The target is a Thoeris anti-defense Tad2 family protein from Eubacteriales, and the sequence used may be a single domain of it. The site considered here consists mostly of loops and short helical stretches, with a mixture of charged and nonpolar side chains.

Target sequence: MLFREAFELMKQGKKLKLPSWAGYWYWSKDKQTIIMHTKDGVDMDIRETQIPDYTFSNIASDEWVLADDQNCPELGGEATFGFGDAYKFLERGLRVTKKSWHKAGMFLTMQRPDEHSKMTAPYVYITIDRDYRVPWHPSQADMSEKDWVLYEEE

The starting design is a helical minibinder of 85 residues: SEVERILAQLRRLRAQYNDPSASAEEKDELVYAILLLKMKFLRLVKRIRTQAPAAERAALKGVIDLARREFKRTSRRVVREPPRR

Structure prediction before any mutation:
Amino acid sequence: MLFREAFELMKQGKKLKLPSWAGYWYWSKDKQTIIMHTKDGVDMDIRETQIPDYTFSNIASDEWVLADDQNCPELGGEATFGFGDAYKFLERGLRVTKKSWHKAGMFLTMQRPDEHSKMTAPYVYITIDRDYRVPWHPSQADMSEKDWVLYEEE
Amino acid sequence: SEVERILAQLRRLRAQYNDPSASAEEKDELVYAILLLKMKFLRLVKRIRTQAPAAERAALKGVIDLARREFKRTSRRVVREPPRR
């Protein structure tokens, strides 16, 4: 989109970026200006740019897009990964879940046998509603989709 | 503060991860160390939010926000370069 359209969306509270950016621009109602959120996580007032030729060239672009969790590293949530990596994280004692599981309080844990265990081999179990626990097996979708995230206890 | 100590440890682990001389096995172990440190950080932030006095929460807000941004950037980068097996 043209910057004219991007600017109207910024004023509505949207975050906008050029396709190659890790960062984004947004409108600050408090400062009444555009804040540039850089790839390094720094918020800068656009009026204080150290590189005005570059800043103006960005404004002149017609490639503006809405920033979201998938196209913008600095806006995105936790990185997603495939089941292979999820299993490696489980082996190291990390817990994994999916964004679609968060509302149900669902997450995976690997149980490793100790002197109190009836099982003699490691296994993966699912916790549901942060309480109910059952052995878990991946579906075909679980194995093929790249929608796994680390479980952050809250 | 404990938040500052955790942030300093993240920065050390990140520097080791980005060292061109780090072996693939060293990088794999650093990925797990960084992610476990993030889990430690998140537990600390929860404890501060739920148990610390309002004055302490206010005093730590800036460093918590900084650490959260640095953990987010670092964890996204190291997960895009997953451990090898």

All structures and effects described here come from computation, and none has been measured in an experiment. Each round is compared with the template, the best design up to that point. The first template is the starting design, which cannot be placed reliably on the target.

## Round 1: P82N

Binder Pro82, in helix 3, has no assignable contacts, and P82N replaces its ring with a polar amide. Predicted affinity falls. The variant also lacks a reliable placement, so no contact explains the drop.

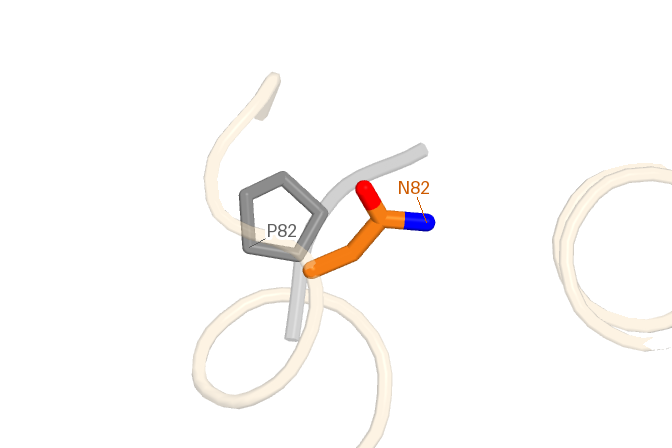
Close-up of P82N, with no target residue near enough to draw; in the close-ups, old side chains are gray, new ones orange and target residues blue. These views use one predicted model apiece and draw its polar contacts as dashes; the text counts only contacts that most of the models share.

## Round 2: Y32F

Y32F removes the hydroxyl from binder Tyr32 in helix 2, whose partners are likewise unknown. The variant scores below the template. Its position remains uncertain, so a less polar ring alone does not settle the binder.

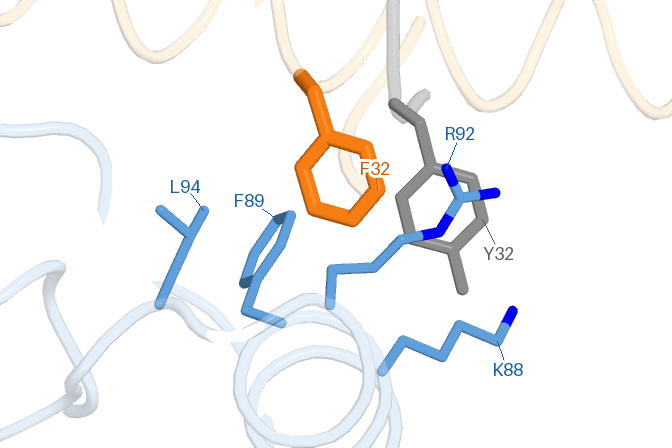
Y32F with target Lys88, Phe89, Arg92 and Leu94.

## Round 3: V31L

V31L lengthens the neighboring binder residue, Val31, which has no established partner. The modelled interaction gets weaker. Leucine generally suits helices better than valine, but no dependable interface emerges.

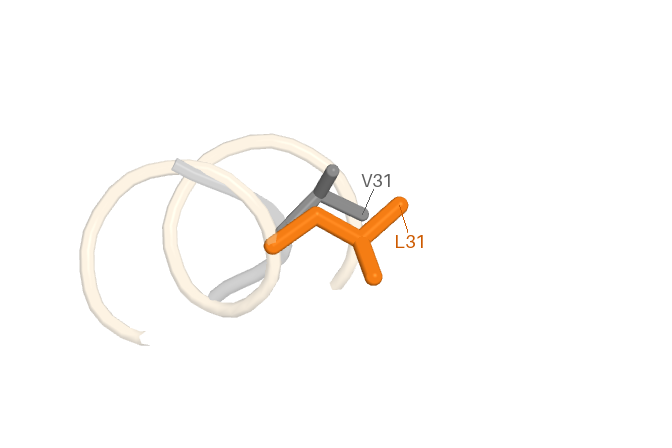
V31L, with no target residue close enough to show.

## Round 4: V31Y, R76K, V79K

V31Y puts an aromatic ring in helix 2, while R76K and V79K put lysines in helix 3, all at positions without defined contacts. Computed binding goes down. The complex is still unresolved, and the three effects cannot be separated.

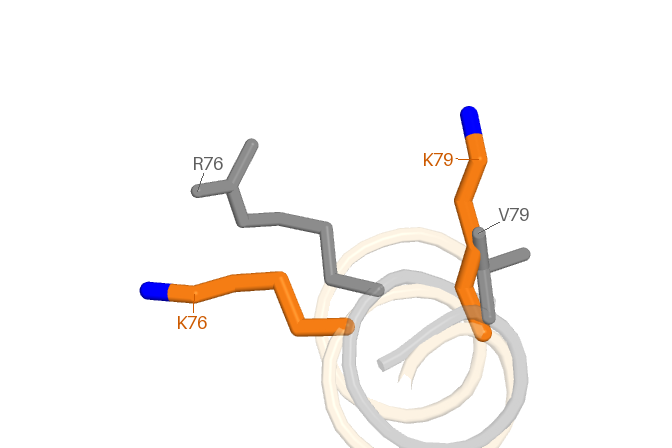
R76K and V79K, with no target residue in drawing range.

## Round 5: R49P

R49P introduces proline at binder Arg49 in helix 2, another residue without a known partner. The substitution is predicted to diminish binding. No contacts can be assigned, although proline, lacking a backbone NH, may disturb the helix.

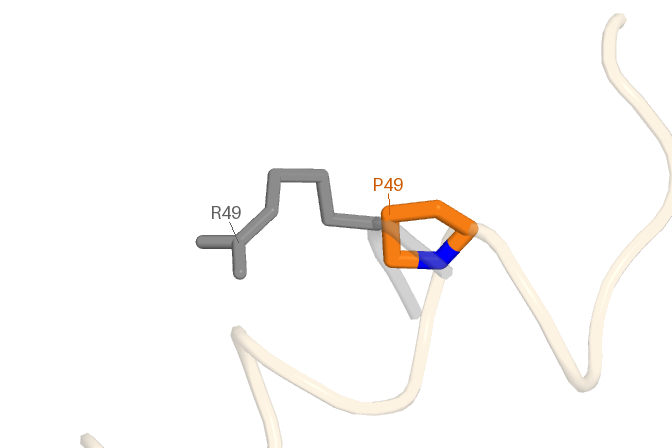
R49P, with no target residue nearby to draw.

## Round 6: R49H

R49H gives the same arginine's place to a shorter, mostly neutral imidazole. Predicted affinity falls, and the still uncertain placement offers no explanation.

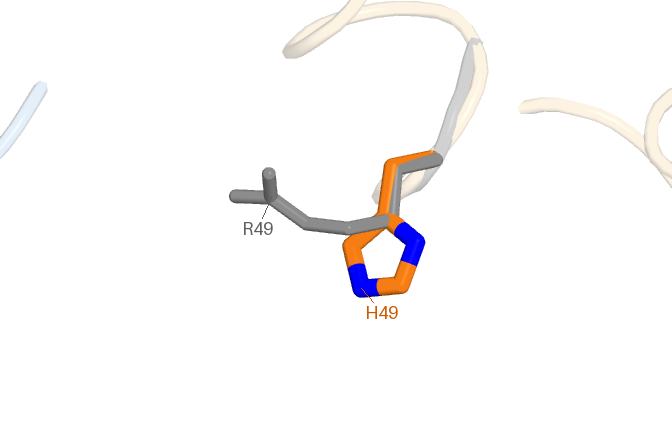
R49H, with no target residue close enough to appear.

## Round 7: R49Y

R49Y exchanges Arg49 for a larger aromatic ring. The variant scores about level with the template and again has no settled position. Since tyrosine is tolerated, lost charge alone is unlikely to explain the proline and histidine results. The starting design remains the template.

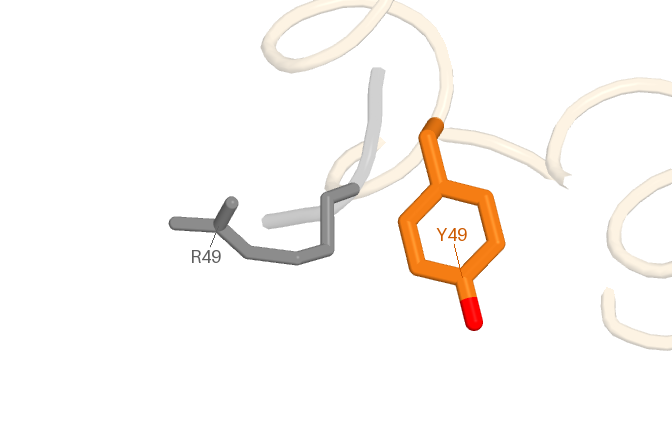
R49Y, with no target residue within drawing distance.

## Round 8: Y32F, M39Q, K46L

Y32F, M39Q and K46L alter one face of helix 2, where none of the old residues has defined contacts. Predicted affinity rises, and this variant becomes the template.

The binder now has a credible placement. Its Phe32 rests against target Lys88, Phe89 and Arg92, where a ring can meet both an aromatic partner and the aliphatic stems of basic side chains. Binder Gln39 grazes target Gly93, Leu94 and Arg95, and binder Leu46 brushes target Glu153. Y32F alone scored below the start, so the gain appears to need at least one of the other substitutions.

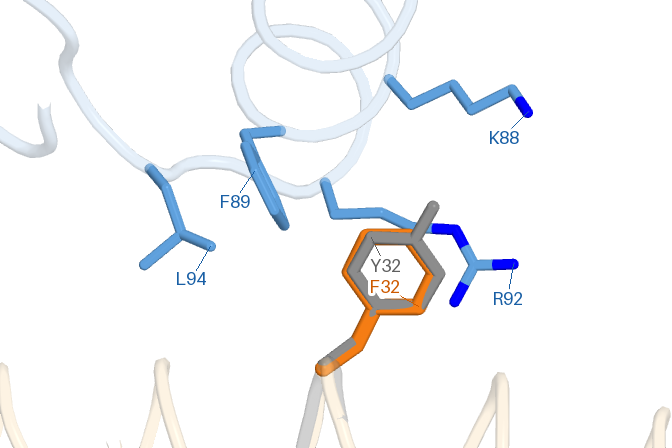
Y32F beside target Lys88, Phe89, Arg92 and Leu94.

## Round 9: Q9E, Q39M, A55G

Q39M restores methionine where binder Gln39 lightly meets target Gly93, Leu94 and Arg95. Q9E in helix 1 and A55G in helix 3 alter residues with no lasting target contact. The modelled interaction gets much weaker, and the placement becomes unreliable. The amide may suit this partly polar spot better than methionine, but the added charge or a helix-loosening glycine could also be responsible.

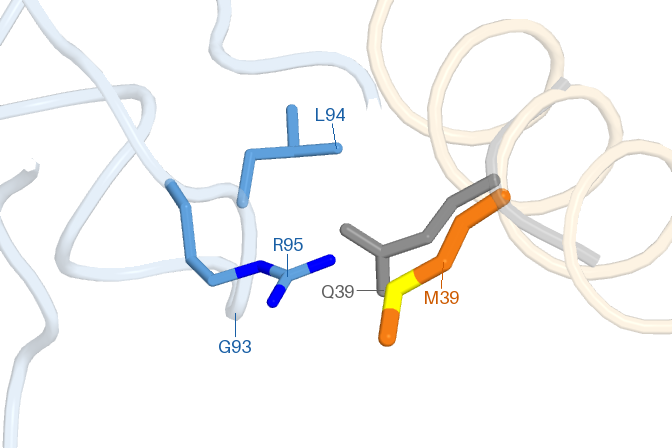
Q39M with target Gly93, Leu94 and Arg95.

## Round 10: K38E, L42M, R43E

K38E, L42M and R43E all lie in helix 2. Binder Lys38 forms a salt bridge with target Glu152, Leu42 leans on that same glutamate, and Arg43 has no steady partner. Computed binding goes down sharply, leaving no defined interface. Charge reversal opposite Glu152 plausibly turns attraction into repulsion, though it is not tested alone.

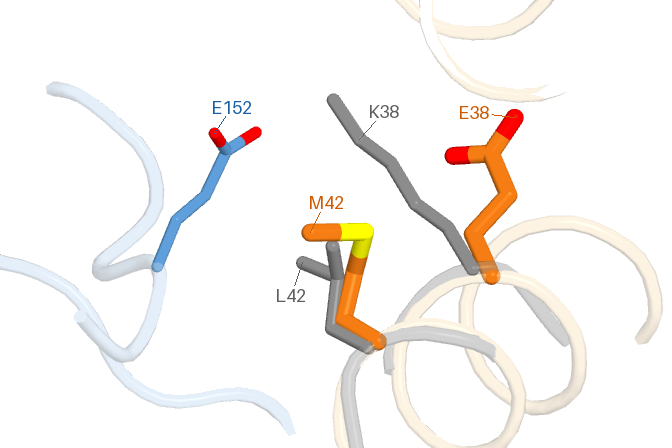
L42M and K38E with target Glu152.

## Round 11: E29R, F32M, K72E

E29R replaces the binder glutamate that forms a salt bridge with target Arg92, and F32M replaces the ring lying against target Lys88, Phe89 and Arg92. K72E alters a helix 3 residue without persistent contact. The variant scores far below the template and cannot be positioned with confidence. Setting arginine against arginine and losing the flat aromatic surface may both contribute.

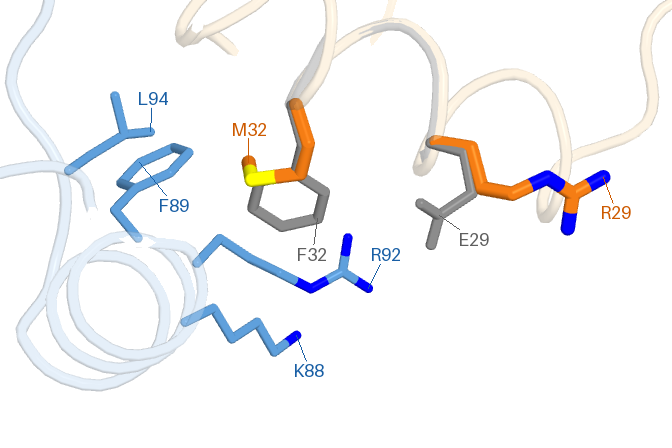
F32M and E29R with target Lys88, Phe89, Arg92 and Leu94.

## Round 12: E29Q, L35F, R80N

E29Q neutralizes the binder's partner for target Arg92, and L35F enlarges a leucine nestled against target Phe89, Leu94 and Leu150. R80N shortens a helix 3 arginine that contacts target Gly76 and Ala79 and hydrogen-bonds to the Gly77 backbone. Together they are predicted to diminish binding greatly. No reliable placement survives. Lost polar interactions and crowding of the hydrophobic patch are both possible causes.

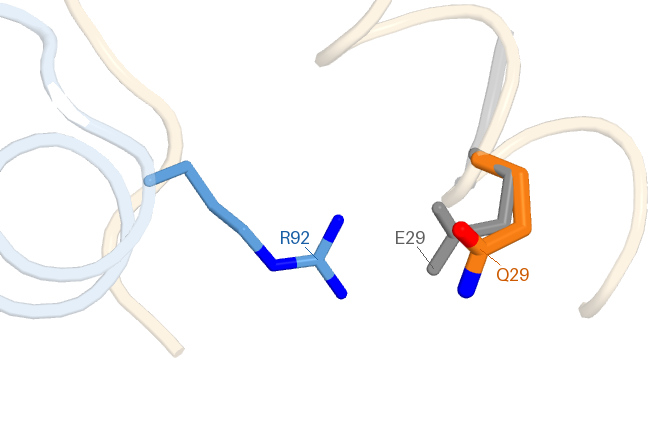
E29Q with target Arg92.

## Round 13: Q9E, Q39M, R73A

Q9E and Q39M return, now with R73A in helix 3. Of the old binder residues, only Gln39 has steady contact, a light one with target Gly93, Leu94 and Arg95. Predicted affinity falls steeply, and the binder's position is again uncertain. The resemblance to round 9 points toward the shared pair, more plausibly Q39M given its location, but neither is isolated.

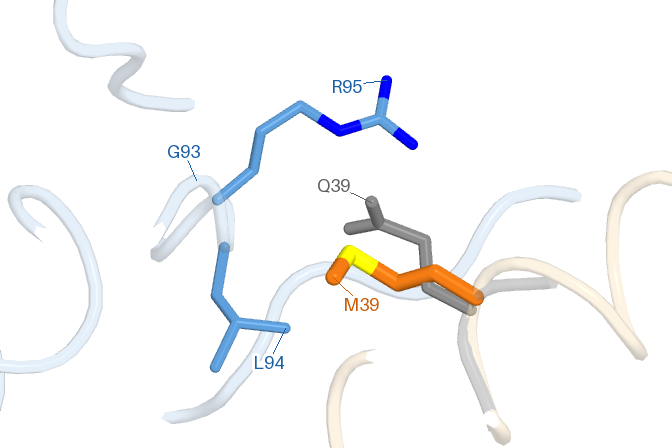
Q39M next to target Gly93, Leu94 and Arg95.

## Round 14: P82F

P82F places an aromatic side chain near the end of helix 3, where binder Pro82 makes no stable contact. The modelled interaction gets much stronger, and the substitution enters the template.

Phe82 lies against target Asp85, Lys88 and Phe89, while binder Gln39 settles more firmly on target Leu94. The new ring probably extends the nonpolar cluster that binder Phe32 and Leu35 form around target Phe89. Asparagine here lowered predicted affinity, albeit in the starting design, which suggests that the ring matters more than the removal of proline.

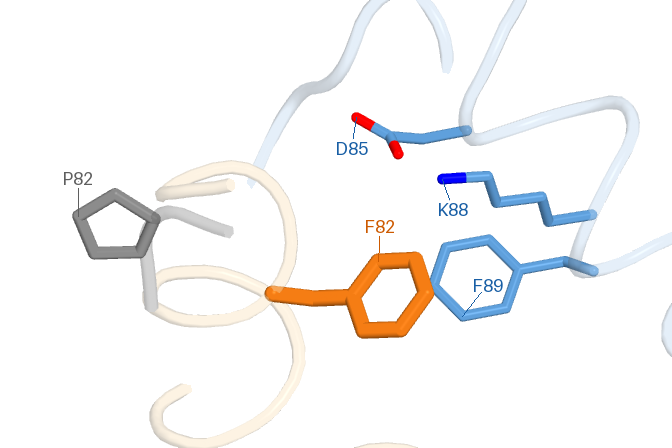
P82F with target Asp85, Lys88 and Phe89.

## Round 15: R73T

In the current template, binder Arg73 hydrogen-bonds to the backbone of target Lys39 and rests on target Asp40. R73T shortens it and removes its charge. Computed binding is essentially unchanged, and the template stays. Thr73 contacts target His37 and Glu74, and binder Arg69 gains a salt bridge with target Asp43, which may offset the lost interactions.

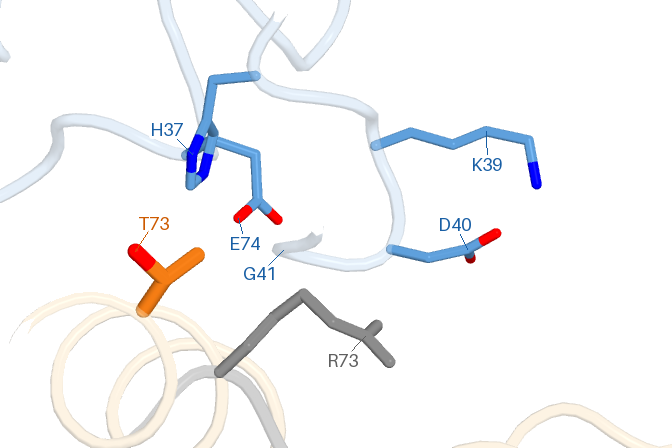
R73T with target His37, Lys39, Asp40, Gly41 and Glu74.

## Round 16: R76Q

R76Q replaces a binder arginine that hydrogen-bonds to the backbones of target Pro73 and Gly76 and forms a salt bridge with target Glu74. Predicted affinity holds roughly steady, so the arginine is kept. Gln76 only skims target Pro73, Gly76, Gly77 and Ala79, but binder Arg43 no longer sits close to the like-charged target Arg95. That relief may balance the loss, or these exposed polar bonds may be worth little.

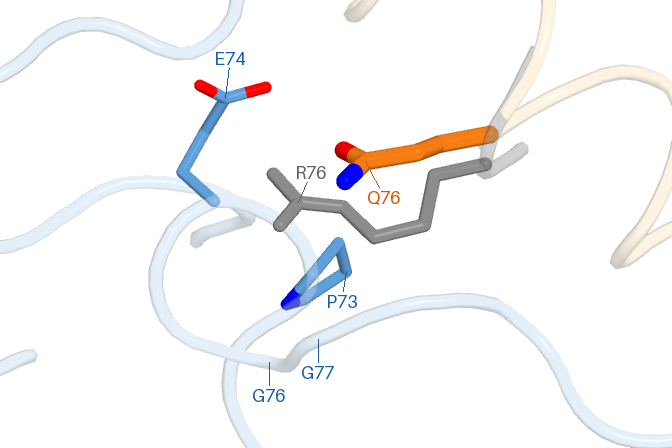
R76Q with target Pro73, Glu74, Gly76 and Gly77.

## Round 17: L35M, K38S, R49E

L35M, K38S and R49E run along helix 2. Binder Leu35 sits on target Phe89, Leu94 and Leu150, Lys38 lies against target Glu152 in a salt bridge, and Arg49 just reaches target Glu154. The variant scores far below the template, with no trustworthy placement. Removing positive charge opposite the target's acidic tail is a likely cause, consistent with round 10, although the more flexible methionine may also fit less well.

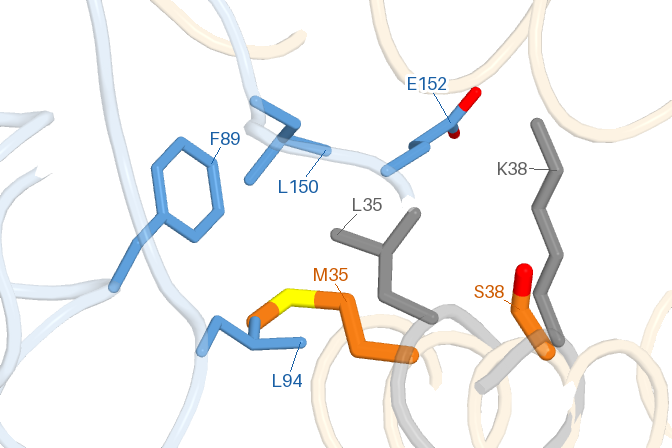
L35M and K38S with target Phe89, Leu94, Leu150 and Glu152.

## Round 18: A67I

A67I adds branched bulk at binder Ala67, a helix 3 residue with no regular target contact. Computed binding goes down. Ile67 makes no steady contact either, but the interface shifts. Binder Phe32, Leu36 and Leu42 gain contacts with target Leu94, Gly93 and Glu153, respectively. Meanwhile, binder Leu35 loses target Phe89 and Leu150, and binder Lys38 no longer lies snugly against target Glu152. The isoleucine may act indirectly, by altering how the binder's helices fit together.

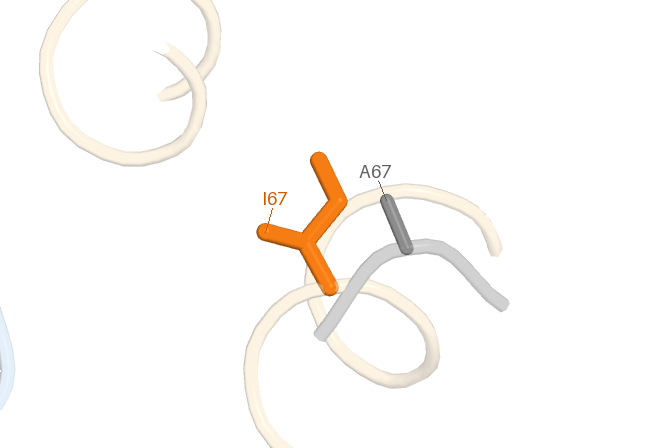
A67I, with no target residue near enough to be drawn.

## Round 19: P83V

P83V replaces binder Pro83, which rests on target Asp85 near the end of helix 3. The substitution is predicted to boost binding and is carried forward. Val83 keeps the Asp85 contact and reaches target Phe81 and Phe89, while binder Val79 releases target Ala79 and binder Phe82 releases target Asp85. Added nonpolar contact with the aromatic rings probably outweighs these losses.

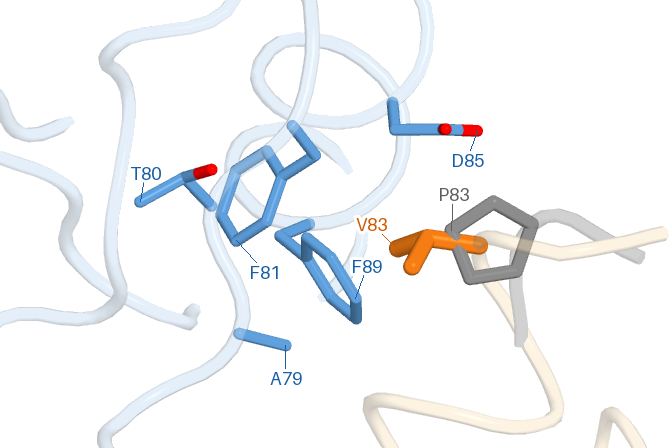
P83V with target Ala79, Thr80, Phe81, Asp85 and Phe89.

## The resulting design

The best design comes from round 19 and carries Y32F, M39Q, K46L, P82F and P83V. It scores far above the starting design, and its interface is predicted with confidence.

Final sequence: SEVERILAQLRRLRAQYNDPSASAEEKDELVFAILLLKQKFLRLVLRIRTQAPAAERAALKGVIDLARREFKRTSRRVVREFVRR

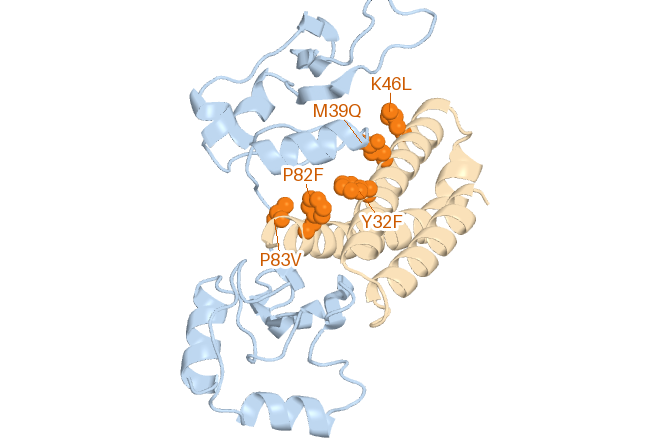
The final complex, with the target in pale blue, the binder in pale orange and side chains that differ from the start as orange spheres.

## What the target favors

The predictions favor a nonpolar cluster around target Phe89, extending to Phe81, Leu94 and Leu150. The binder supplies aromatic rings at positions 32 and 82, leucines at 35 and 36, and valine at 83, with Gln39 also against target Leu94. The evidence is clearest for Phe82 and Val83, each introduced alone. Leu46 arrives with the first improvement but has no notable contact in the final model.

Complementary charges flank this cluster: binder Glu29 pairs with target Arg92, and binder Lys38 with target Glu152, while binder Arg49 hydrogen-bonds to the backbone of target Glu154. Binder Arg73 and Arg76 bond to the backbones of target Asp40 and Gly76, yet each tolerates a neutral polar replacement. Binder Arg43 remains near the like-charged target Arg95, a possible weak point.

The predictions argue against isoleucine at binder position 67. Less decisively, because these substitutions were tested in groups, they also disfavor removing or reversing the charges at 29 and 38, replacing Phe32 or Leu35, and returning methionine to position 39.